Notes on a minibinder against a SseB family protein from Leucobacter

The target is a SseB family protein from Leucobacter, and the binder is a minibinder of 85 residues.

Target sequence: MLAEAGDIGVTPEGRTVEKTQELSIVTVAGPDGRRTMPVFGSVDTMQAWNPNARPIPVPGPQAALAAAQEGTDLIVVDPGTPEREFGVRRTQLEAVARGLRVLPAWADPEVAAAFRASIAEEPRIHDVVLEPGDPEGRLLAPETEVILVLVPGLDRSALQEVLAGVQQRWAGDALIASRVDSLHLSIRSLGSDRAAH

Starting binder, the first template: MSLSDVLKELRKLFKDDPKLFKQIKIALESHMGIHNIPGFSKEDLEEAAKKFQKSFKKLLDEIKKKSSKLPEDVKKYLKENFGIN

The structures and the verdicts on binding in these notes are all computed from predicted models of the complex, and none of it has been measured.

Round 1 tries Lys22Arg + Lys51Asn on the binder. Lys22, in helix 2, rests against the target's Ala177. Lys51, in helix 3, hydrogen-bonds to the target's Ser157 and lies along its Gln160. The pair is predicted to bind more tightly than the starting design, so both edits enter the template. Arg22 keeps Ala177 and now also lies against the target's Arg90, despite the like charges, while Asn51 retains only light contact with Gln160 and Ala164. The longer reach of arginine may help, but the two edits are not separated, and the contacts lost at 51 make the gain hard to explain fully.

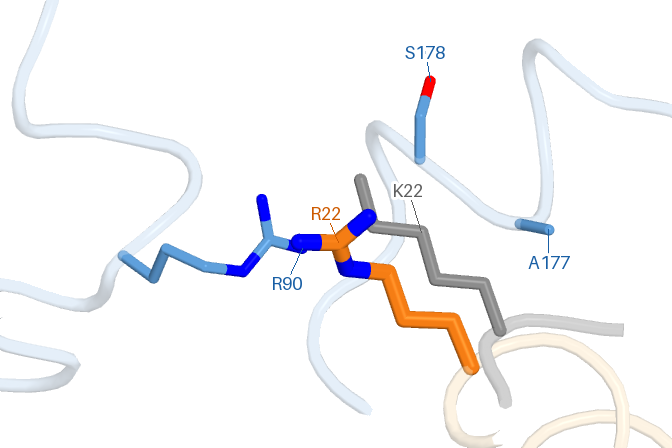
Close-up of Lys22Arg, with the old side chain gray, the new one orange and the target's Arg90, Ala177 and Ser178 blue. Here and below, any dashes link polar atoms that lie close in one sampled model; the text goes by what most predictions agree on, which may be fewer bonds.

Round 2 tries Lys25Tyr + Glu29Arg + Gly33Asp + Glu47Met. The first three sit along helix 2 of the binder: Lys25 lies against the target's Ser182, Glu29 touches Ser182 and Leu183 and its side chain hydrogen-bonds to the backbone of Leu183, and Gly33 grazes Leu185 and Ile187. Glu47, in helix 3, covers the target's Gln160. The combination is predicted to be strongly deleterious, and the template stands. The model does not settle on a placement for this variant, so its new contacts can't be read. Arginine reverses the charge of Glu29, which may cost the bond to Leu183, but with four edits at once the blame can't be divided.

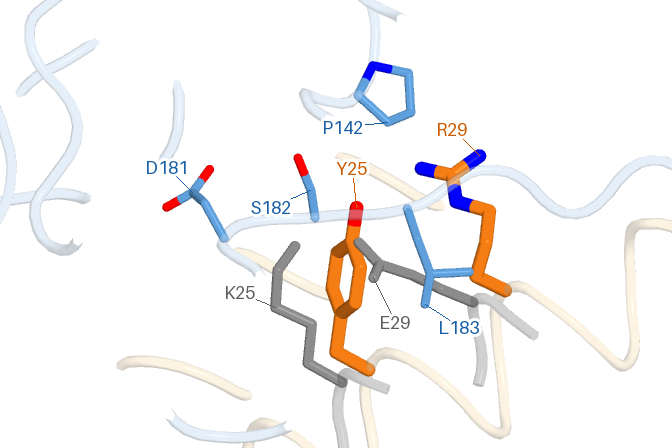
Close-up of Glu29Arg and Lys25Tyr, laid onto the earlier design's pose, with the target's Pro142, Asp181, Ser182 and Leu183.

Round 3 tries Ser41His + Phe56Val. Ser41, in a loop of the binder, has no lasting contact with the target. Phe56, in helix 3, spreads over the target's Gln167, Gln168 and Ala171. The result is predicted to be neutral, and the template is kept as it was. His41 still finds no partner, and Val56 keeps only a light touch on Gln168. It seems that the broad aromatic ring at 56 adds little, perhaps because much of what it covers is polar.

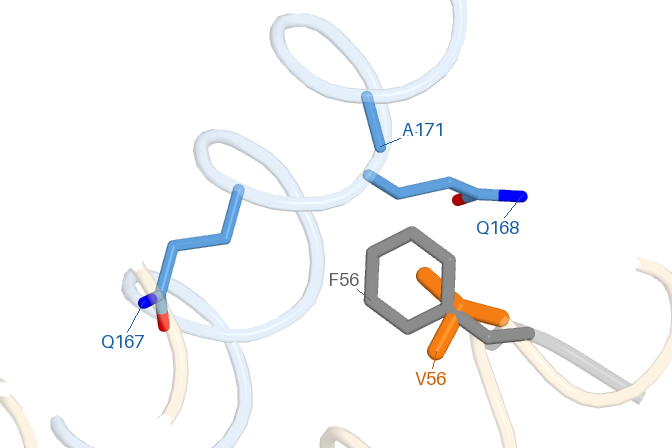
Close-up of Phe56Val beside the target's Gln167, Gln168 and Ala171.

Round 4 tries Lys8Ala + Ser30Ala + Ile34Val + Phe40Tyr. Lys8, in helix 1 of the binder, lies on the target's Asp32 and Gly33. Ser30, in helix 2, touches Gln167 and Trp170, and its backbone hydrogen-bonds to Gln167. Ile34, in the same helix, presses on Leu163, and Phe40, in a loop, covers Leu159. The set is expected to enhance affinity, and all four edits join the template. Ala30 keeps every contact that Ser30 had, Ala8 and Val34 touch their old neighbors more lightly, and Tyr40 still covers Leu159 while adding a hydrogen bond to Gln160. That polar hydroxyl beside a polar glutamine is a likely contributor, though no variant tests it alone.

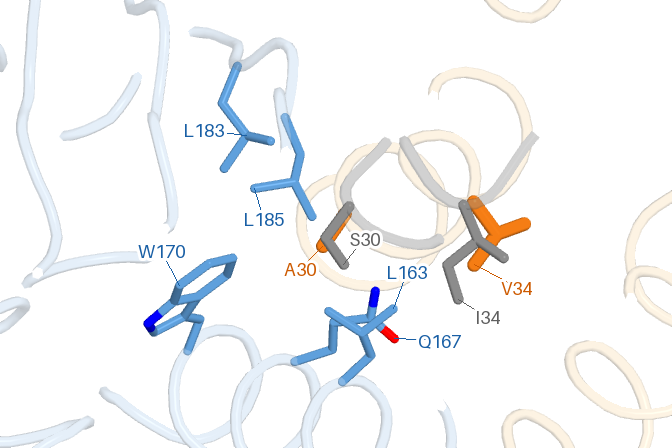
Close-up of Ser30Ala and Ile34Val, with the target's Leu163, Gln167, Trp170, Leu183 and Leu185.

Round 5 tries Ala8Tyr + His31Tyr + Ile37Gln + Glu47Tyr. On the binder, Ala8 has slight contact with the target's Asp32 and Gly33, and His31, in helix 2, brushes Gln167. Ile37, in the loop after helix 2, sits against Leu159 and Ile187, and Glu47 covers Gln160. The variant is predicted to bind much more weakly, and the template does not change. Tyr8 lies on Gly33, Tyr31 does no more than His31 did, Gln37 keeps Ile187 but loses Leu159, and Tyr47 moves over to Ser157. The binder's Asn36 also loses its hydrogen bonds to the target's His184 and Leu185. A polar glutamine is probably a poor match for the greasy spot that Ile37 fills, although the other edits may share the damage.

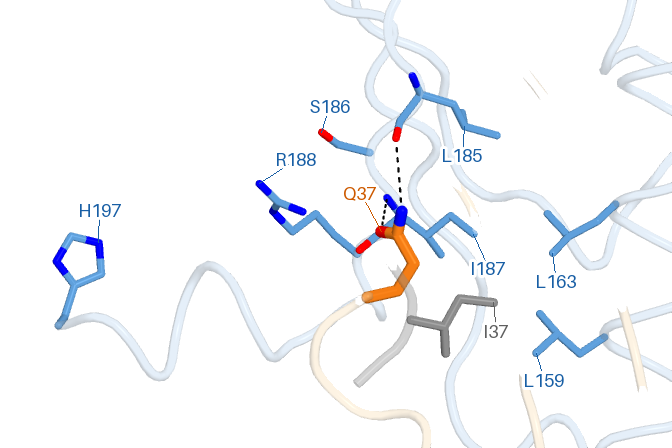
Close-up of Ile37Gln, with the target's Leu159, Leu163, Leu185, Ser186, Ile187, Arg188 and His197.

Round 6 tries Lys25Gln + Glu29Ser + Pro38Val. Lys25 hydrogen-bonds through its side chain to the backbone of the target's Asp181. Glu29 holds the backbone of Leu183 in the same way and touches Ser182. Pro38, in the binder's loop, meets nothing on the target. Together the edits are predicted to be very harmful, and none is carried forward. No dependable placement comes out of the model, so the new side chains can't be assigned partners. Serine is much shorter than glutamate and may not reach Leu183, but the round can't tell this apart from the change at 25.

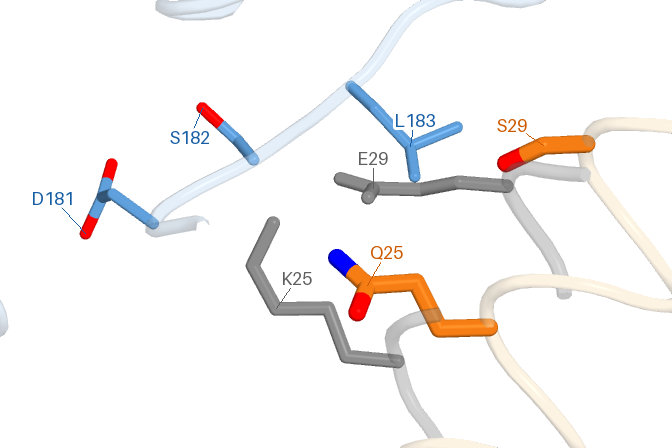
Close-up of Glu29Ser and Lys25Gln, laid onto the earlier design's pose, with the target's Asp181, Ser182 and Leu183.

Round 7 tries Glu29Asp + Asp44Trp. Glu29 has the contacts with Ser182 and Leu183 already described. Asp44, in helix 3 of the binder, forms a salt bridge with the target's Arg156, and its backbone hydrogen-bonds to Gln160. Affinity is expected to be greatly reduced, and the template stays. Asp29 still bonds to the backbone of Leu183 but loses Ser182. Trp44 spreads across Arg156, Leu159, Gln160 and Leu163, yet the binder's Tyr40 loses both Leu159 and its hydrogen bond to Gln160. More surface is covered here without a better result; a likely reason is that tryptophan has no charge to pair with Arg156.

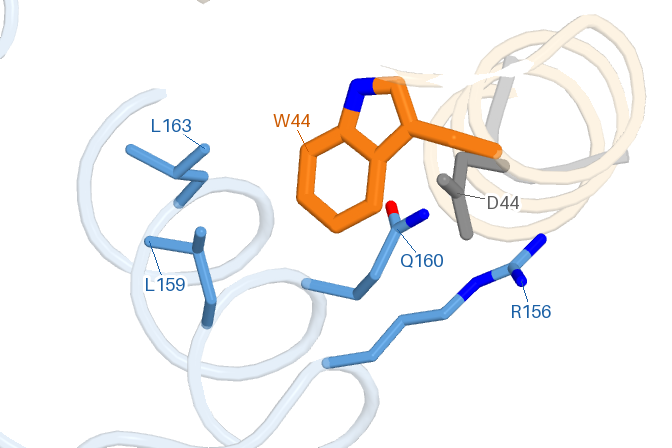
Close-up of Asp44Trp, with the target's Arg156, Leu159, Gln160 and Leu163.

Round 8 tries Arg22Gln + Ala30His + Glu47Asp + Ser55Ala. Arg22 lies along the target's Arg90 and Ala177, Ala30 sits against Gln167 and Trp170, and Glu47 covers Gln160. Ser55, in helix 3 of the binder, touches Gln168 and hydrogen-bonds to it through its backbone. The foursome is predicted to be severely deleterious, and the template is unchanged. The modelled complex is too uncertain to give new contacts. Histidine is far bulkier than alanine and may not fit where Ala30 meets the target, but three other edits came with it.

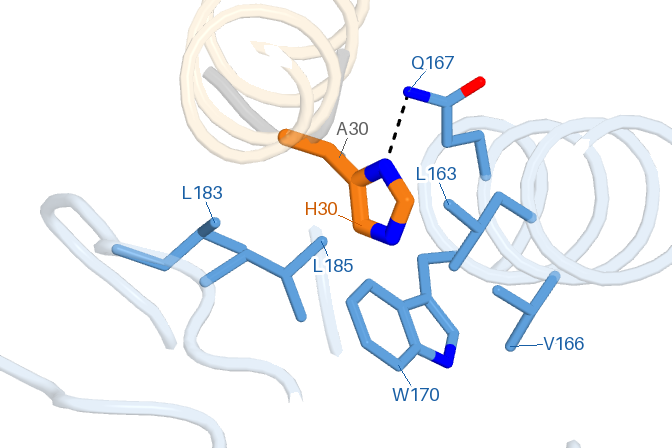
Close-up of Ala30His, with the target's Leu163, Val166, Gln167, Trp170, Leu183 and Leu185.

Round 9 tries Glu29Gln + Ala30Ser + Phe56Met. Glu29 bonds to the backbone of the target's Leu183, Ala30 lies on Gln167 and Trp170, and Phe56 covers Gln167, Gln168 and Ala171. This variant is predicted to bind far more weakly, and the template remains in place. The whole binder shifts on the target. Gln29 keeps Ser182 but not Leu183, Ser30 now meets Leu183 in place of its former partners, and Met56 holds all the contacts of Phe56. Serine was present at 30 in the starting design, so it is unlikely to be ruinous by itself; the loss of glutamate's charge at 29 is the more plausible cause, though not an isolated one.

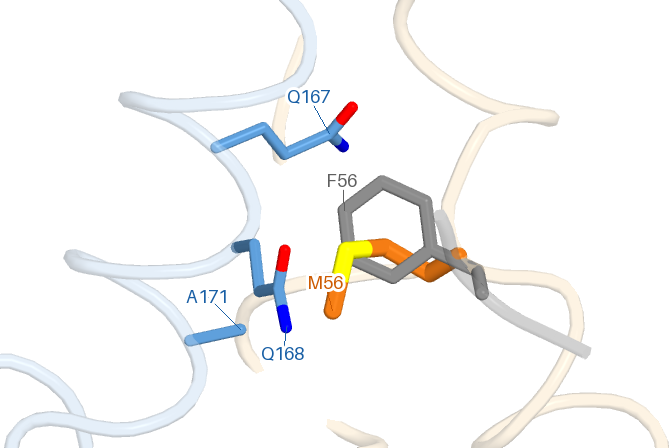
Close-up of Phe56Met, with the target's Gln167, Gln168 and Ala171.

Round 10 tries Ile37Ala + Ala48Leu. Ile37 sits against the target's Leu159 and Ile187, while Ala48, in helix 3 of the binder, hydrogen-bonds to Gln160 through its backbone. The pair is predicted to be highly deleterious, and the template holds. Ala37 is left without a target contact, and Leu48 lies against Gln160 but loses the backbone bond. The binder's Asn36 and Tyr40 lose their hydrogen bonds as well. Alanine is probably too small to fill the space of Ile37, though Leu48 could also be disturbing the fit.

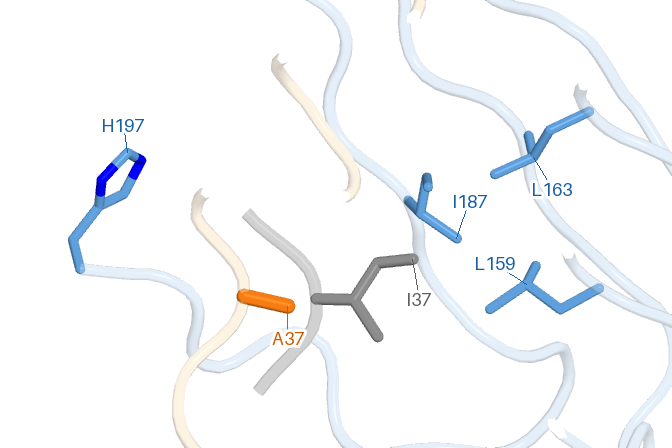
Close-up of Ile37Ala, with the target's Leu159, Leu163, Ile187 and His197.

Round 11 tries Arg22Tyr + Ile26Thr + Ala48Leu + Phe56His. Arg22 touches the target's Arg90 and Ala177. Ile26, in the middle of helix 2 of the binder, is surrounded by Trp170, Ala171, Val180 and Leu183. Ala48 and Phe56 have the contacts given before. The set is expected to reduce affinity by a wide margin, and the template is not updated. Tyr22 gains hydrogen bonds to Asp73 and Arg90, and His56 gains one to the backbone of Gln167, but Thr26 keeps only Trp170 and Ala171. New hydrogen bonds do not rescue the design, and the likeliest weak point is a smaller, more polar side chain in a hydrophobic pocket.

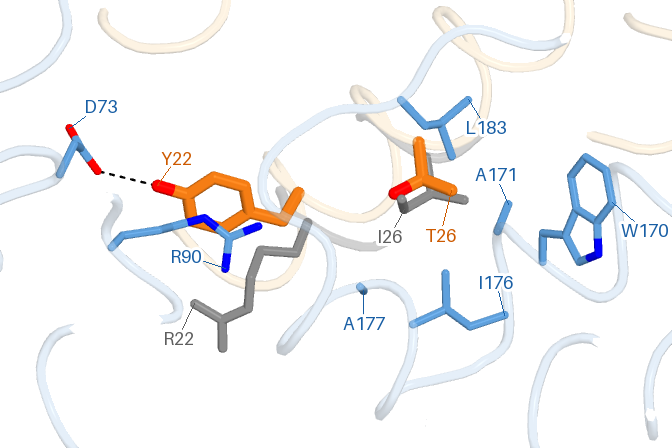
Close-up of Ile26Thr and Arg22Tyr, with the target's Asp73, Arg90, Trp170, Ala171, Ile176, Ala177 and Leu183.

Round 12 tries Asp5Lys + Phe56Glu + Leu60Val. Asp5, in helix 1 of the binder, and Leu60, in helix 3, are both clear of the target, while Phe56 covers Gln167, Gln168 and Ala171. The trio is predicted to be beneficial, and all three edits go into the template. Lys5 and Val60 remain clear of the target, Glu56 keeps only Gln168, and the binder's Ser55 loses its backbone hydrogen bond to that same residue. Contacts shrink while the prediction improves, so they don't explain the gain. At most, a polar side chain appears acceptable beside polar Gln168.

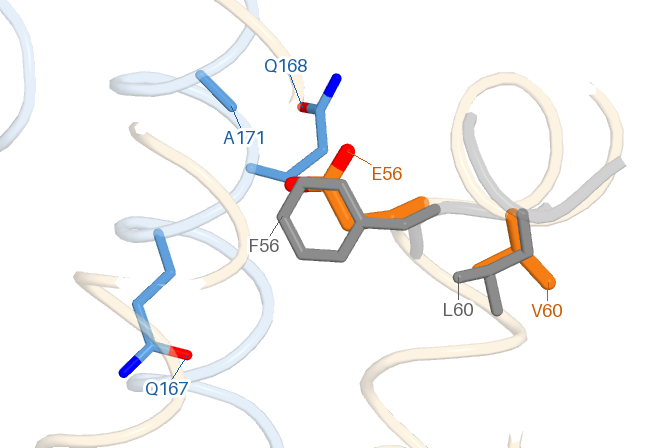
Close-up of Phe56Glu and Leu60Val, with the target's Gln167, Gln168 and Ala171.

Round 13 tries Glu29Leu + Ala30His. Glu29 again bonds to the backbone of the target's Leu183 and touches Ser182, and Ala30 lies on Gln167 and Trp170. The double edit is predicted to be extremely harmful, and the template stands. The binder has no reliable position in the model. Leucine can't form the hydrogen bond that Glu29 makes, and histidine brings extra bulk; either could be at fault.

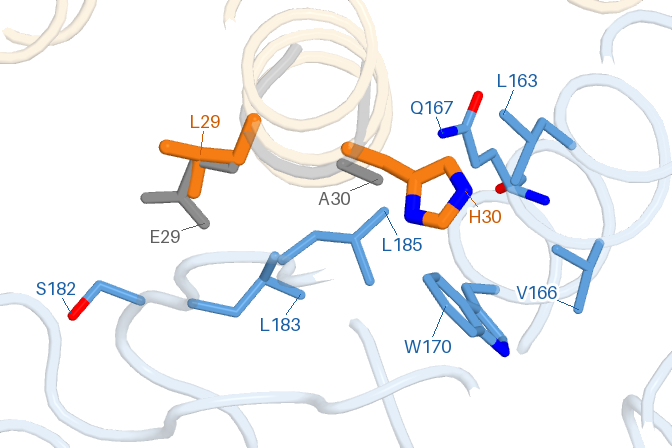
Close-up of Glu29Leu and Ala30His, laid onto the earlier design's pose, with the target's Leu163, Val166, Gln167, Trp170, Ser182, Leu183 and Leu185.

Round 14 tries Glu29Ala + Gly33Ile + Val74Ile. Glu29 has its usual place at Ser182 and Leu183, Gly33 grazes the target's Leu185 and Ile187, and Val74, in helix 4 of the binder, is away from the interface. The variant is predicted to bind much more weakly, so nothing is carried over. Where it would sit is unclear. Alanine removes the side chain that bonds to Leu183, a probable loss, while the bulk of Ile33 is a second suspect.

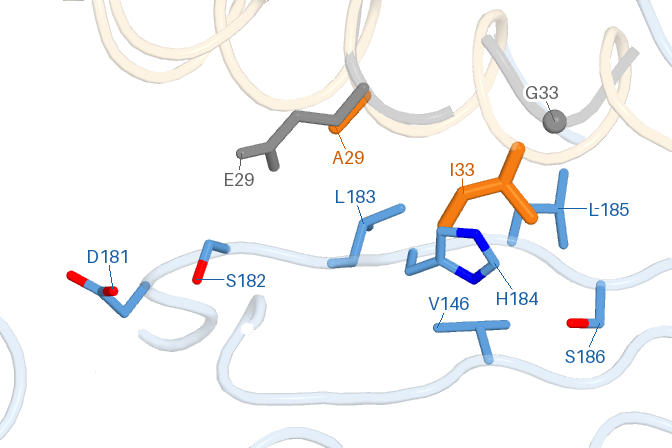
Close-up of Gly33Ile and Glu29Ala, laid onto the earlier design's pose, with the target's Val146, Asp181, Ser182, Leu183, His184, Leu185 and Ser186.

Round 15 tries Ile26Ser + Asp44Gln. Ile26 is enclosed by the target's Trp170, Ala171, Ile176, Ala177, Val180 and Leu183, and Asp44 pairs with Arg156. The two edits are predicted to be sharply deleterious, and the template is retained. The model again offers no trustworthy contacts. Serine is small and polar where the surroundings are hydrophobic, and glutamine lacks the charge to pair with Arg156, so both changes probably hurt.

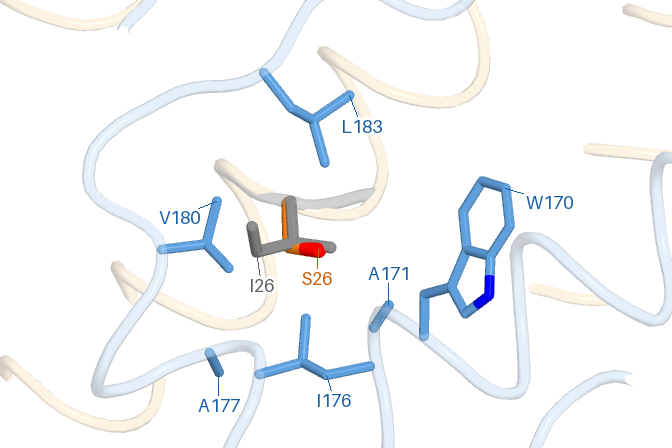
Close-up of Ile26Ser, laid onto the earlier design's pose, with the target's Trp170, Ala171, Ile176, Ala177, Val180 and Leu183.

Round 16 tries Ile26Trp + Gly39Glu + Ala48Gln + Ser55Asn. Ile26 fills the same hydrophobic pocket. Gly39, in the binder's loop, just reaches the target's Arg156, Ala48 lightly meets Gln160, and Ser55 rests on Gln168. Affinity is expected to fall steeply, and the template is unaltered. The predicted placement is too poor to interpret. Tryptophan is hydrophobic but much larger than isoleucine, so it may simply not fit, with three other edits clouding the picture.

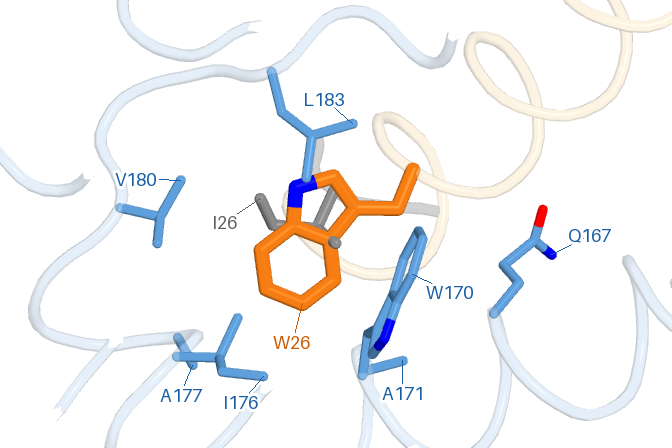
Close-up of Ile26Trp, with the target's Gln167, Trp170, Ala171, Ile176, Ala177, Val180 and Leu183.

Round 17 tries Lys5Ala + Ala8Arg + Arg11Gln + Asn36Val. Lys5 is clear of the target, and Ala8 lightly touches Asp32 and Gly33. Arg11, in helix 1 of the binder, forms a salt bridge with the target's Asp73 and lies on Arg34. Asn36, at the end of helix 2, hydrogen-bonds to His184 and to the backbone of Leu185. The combination is predicted to be profoundly harmful, and the template is left alone. Arg8 lies on Gly33, Gln11 keeps a faint contact with Asp73, and Val36 only grazes His184 and Leu185. Neither new side chain can replace what was lost: glutamine has no charge, and valine can't hydrogen-bond.

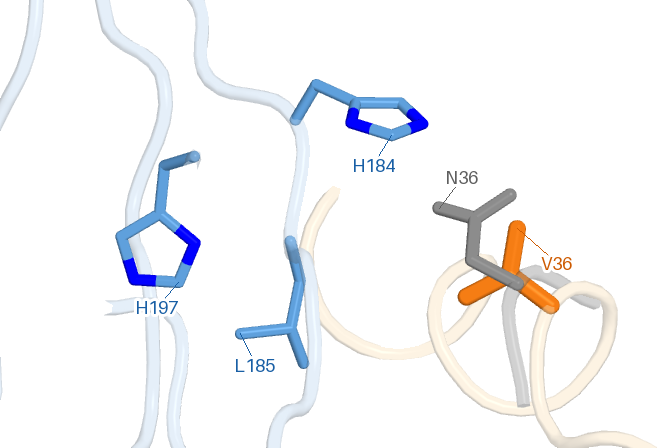
Close-up of Asn36Val, with the target's His184, Leu185 and His197.

The best design overall is the template set in round 12, predicted to bind far more tightly than the start. It carries Asp5Lys, Lys8Ala, Lys22Arg, Ser30Ala, Ile34Val, Phe40Tyr, Lys51Asn, Phe56Glu and Leu60Val.

Final binder: MSLSKVLAELRKLFKDDPKLFRQIKIALEAHMGVHNIPGYSKEDLEEAAKNFQKSEKKLVDEIKKKSSKLPEDVKKYLKENFGIN

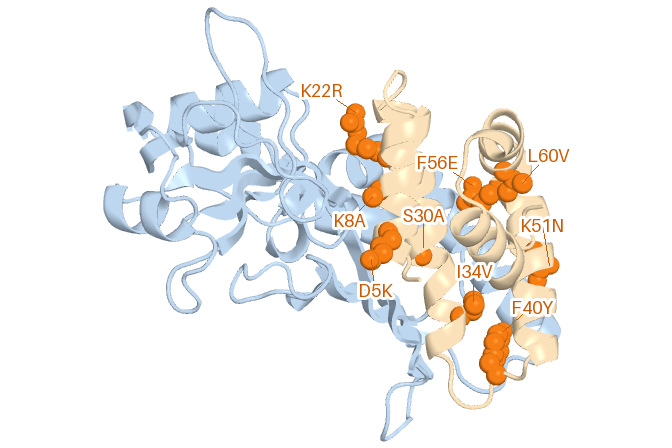
The whole final complex, with the target pale blue, the binder pale orange and the side chains that differ from the start shown as orange spheres.

What this target wants, as far as the predictions go, is a binder whose helix 2 combines one well-sized hydrophobic side chain with precise polar ones. At 26 they favor isoleucine, set among the target's Trp170, Ala171, Ile176, Ala177, Val180 and Leu183; threonine, serine and tryptophan all appear in failed rounds. At 29 they favor glutamate, bonded to the backbone of Leu183. Arginine, serine, aspartate, glutamine, leucine and alanine all fail there, always alongside other edits. Small residues suit position 30, where both rounds with histidine do badly, and asparagine looks valuable at 36 for its bonds to His184 and Leu185.

Around this core, the predictions favor isoleucine at 37 against the target's Ile187, tyrosine at 40 beside Leu159 and Gln160, and a negative charge at 44 to pair with Arg156. Arg11 matches Asp73, and Arg22 is kept in the best design, but the support for each comes from mixed rounds. Position 56 is more forgiving: valine is harmless there, and glutamate belongs to a helpful set.

The things to avoid are polar or badly sized side chains at 26, loss of the acids at 29 and 44, and bulk at 30. Wider coverage is no substitute for these matches, as Trp44 shows. Because nearly every round mixes edits, these are leanings to test one at a time, not settled rules.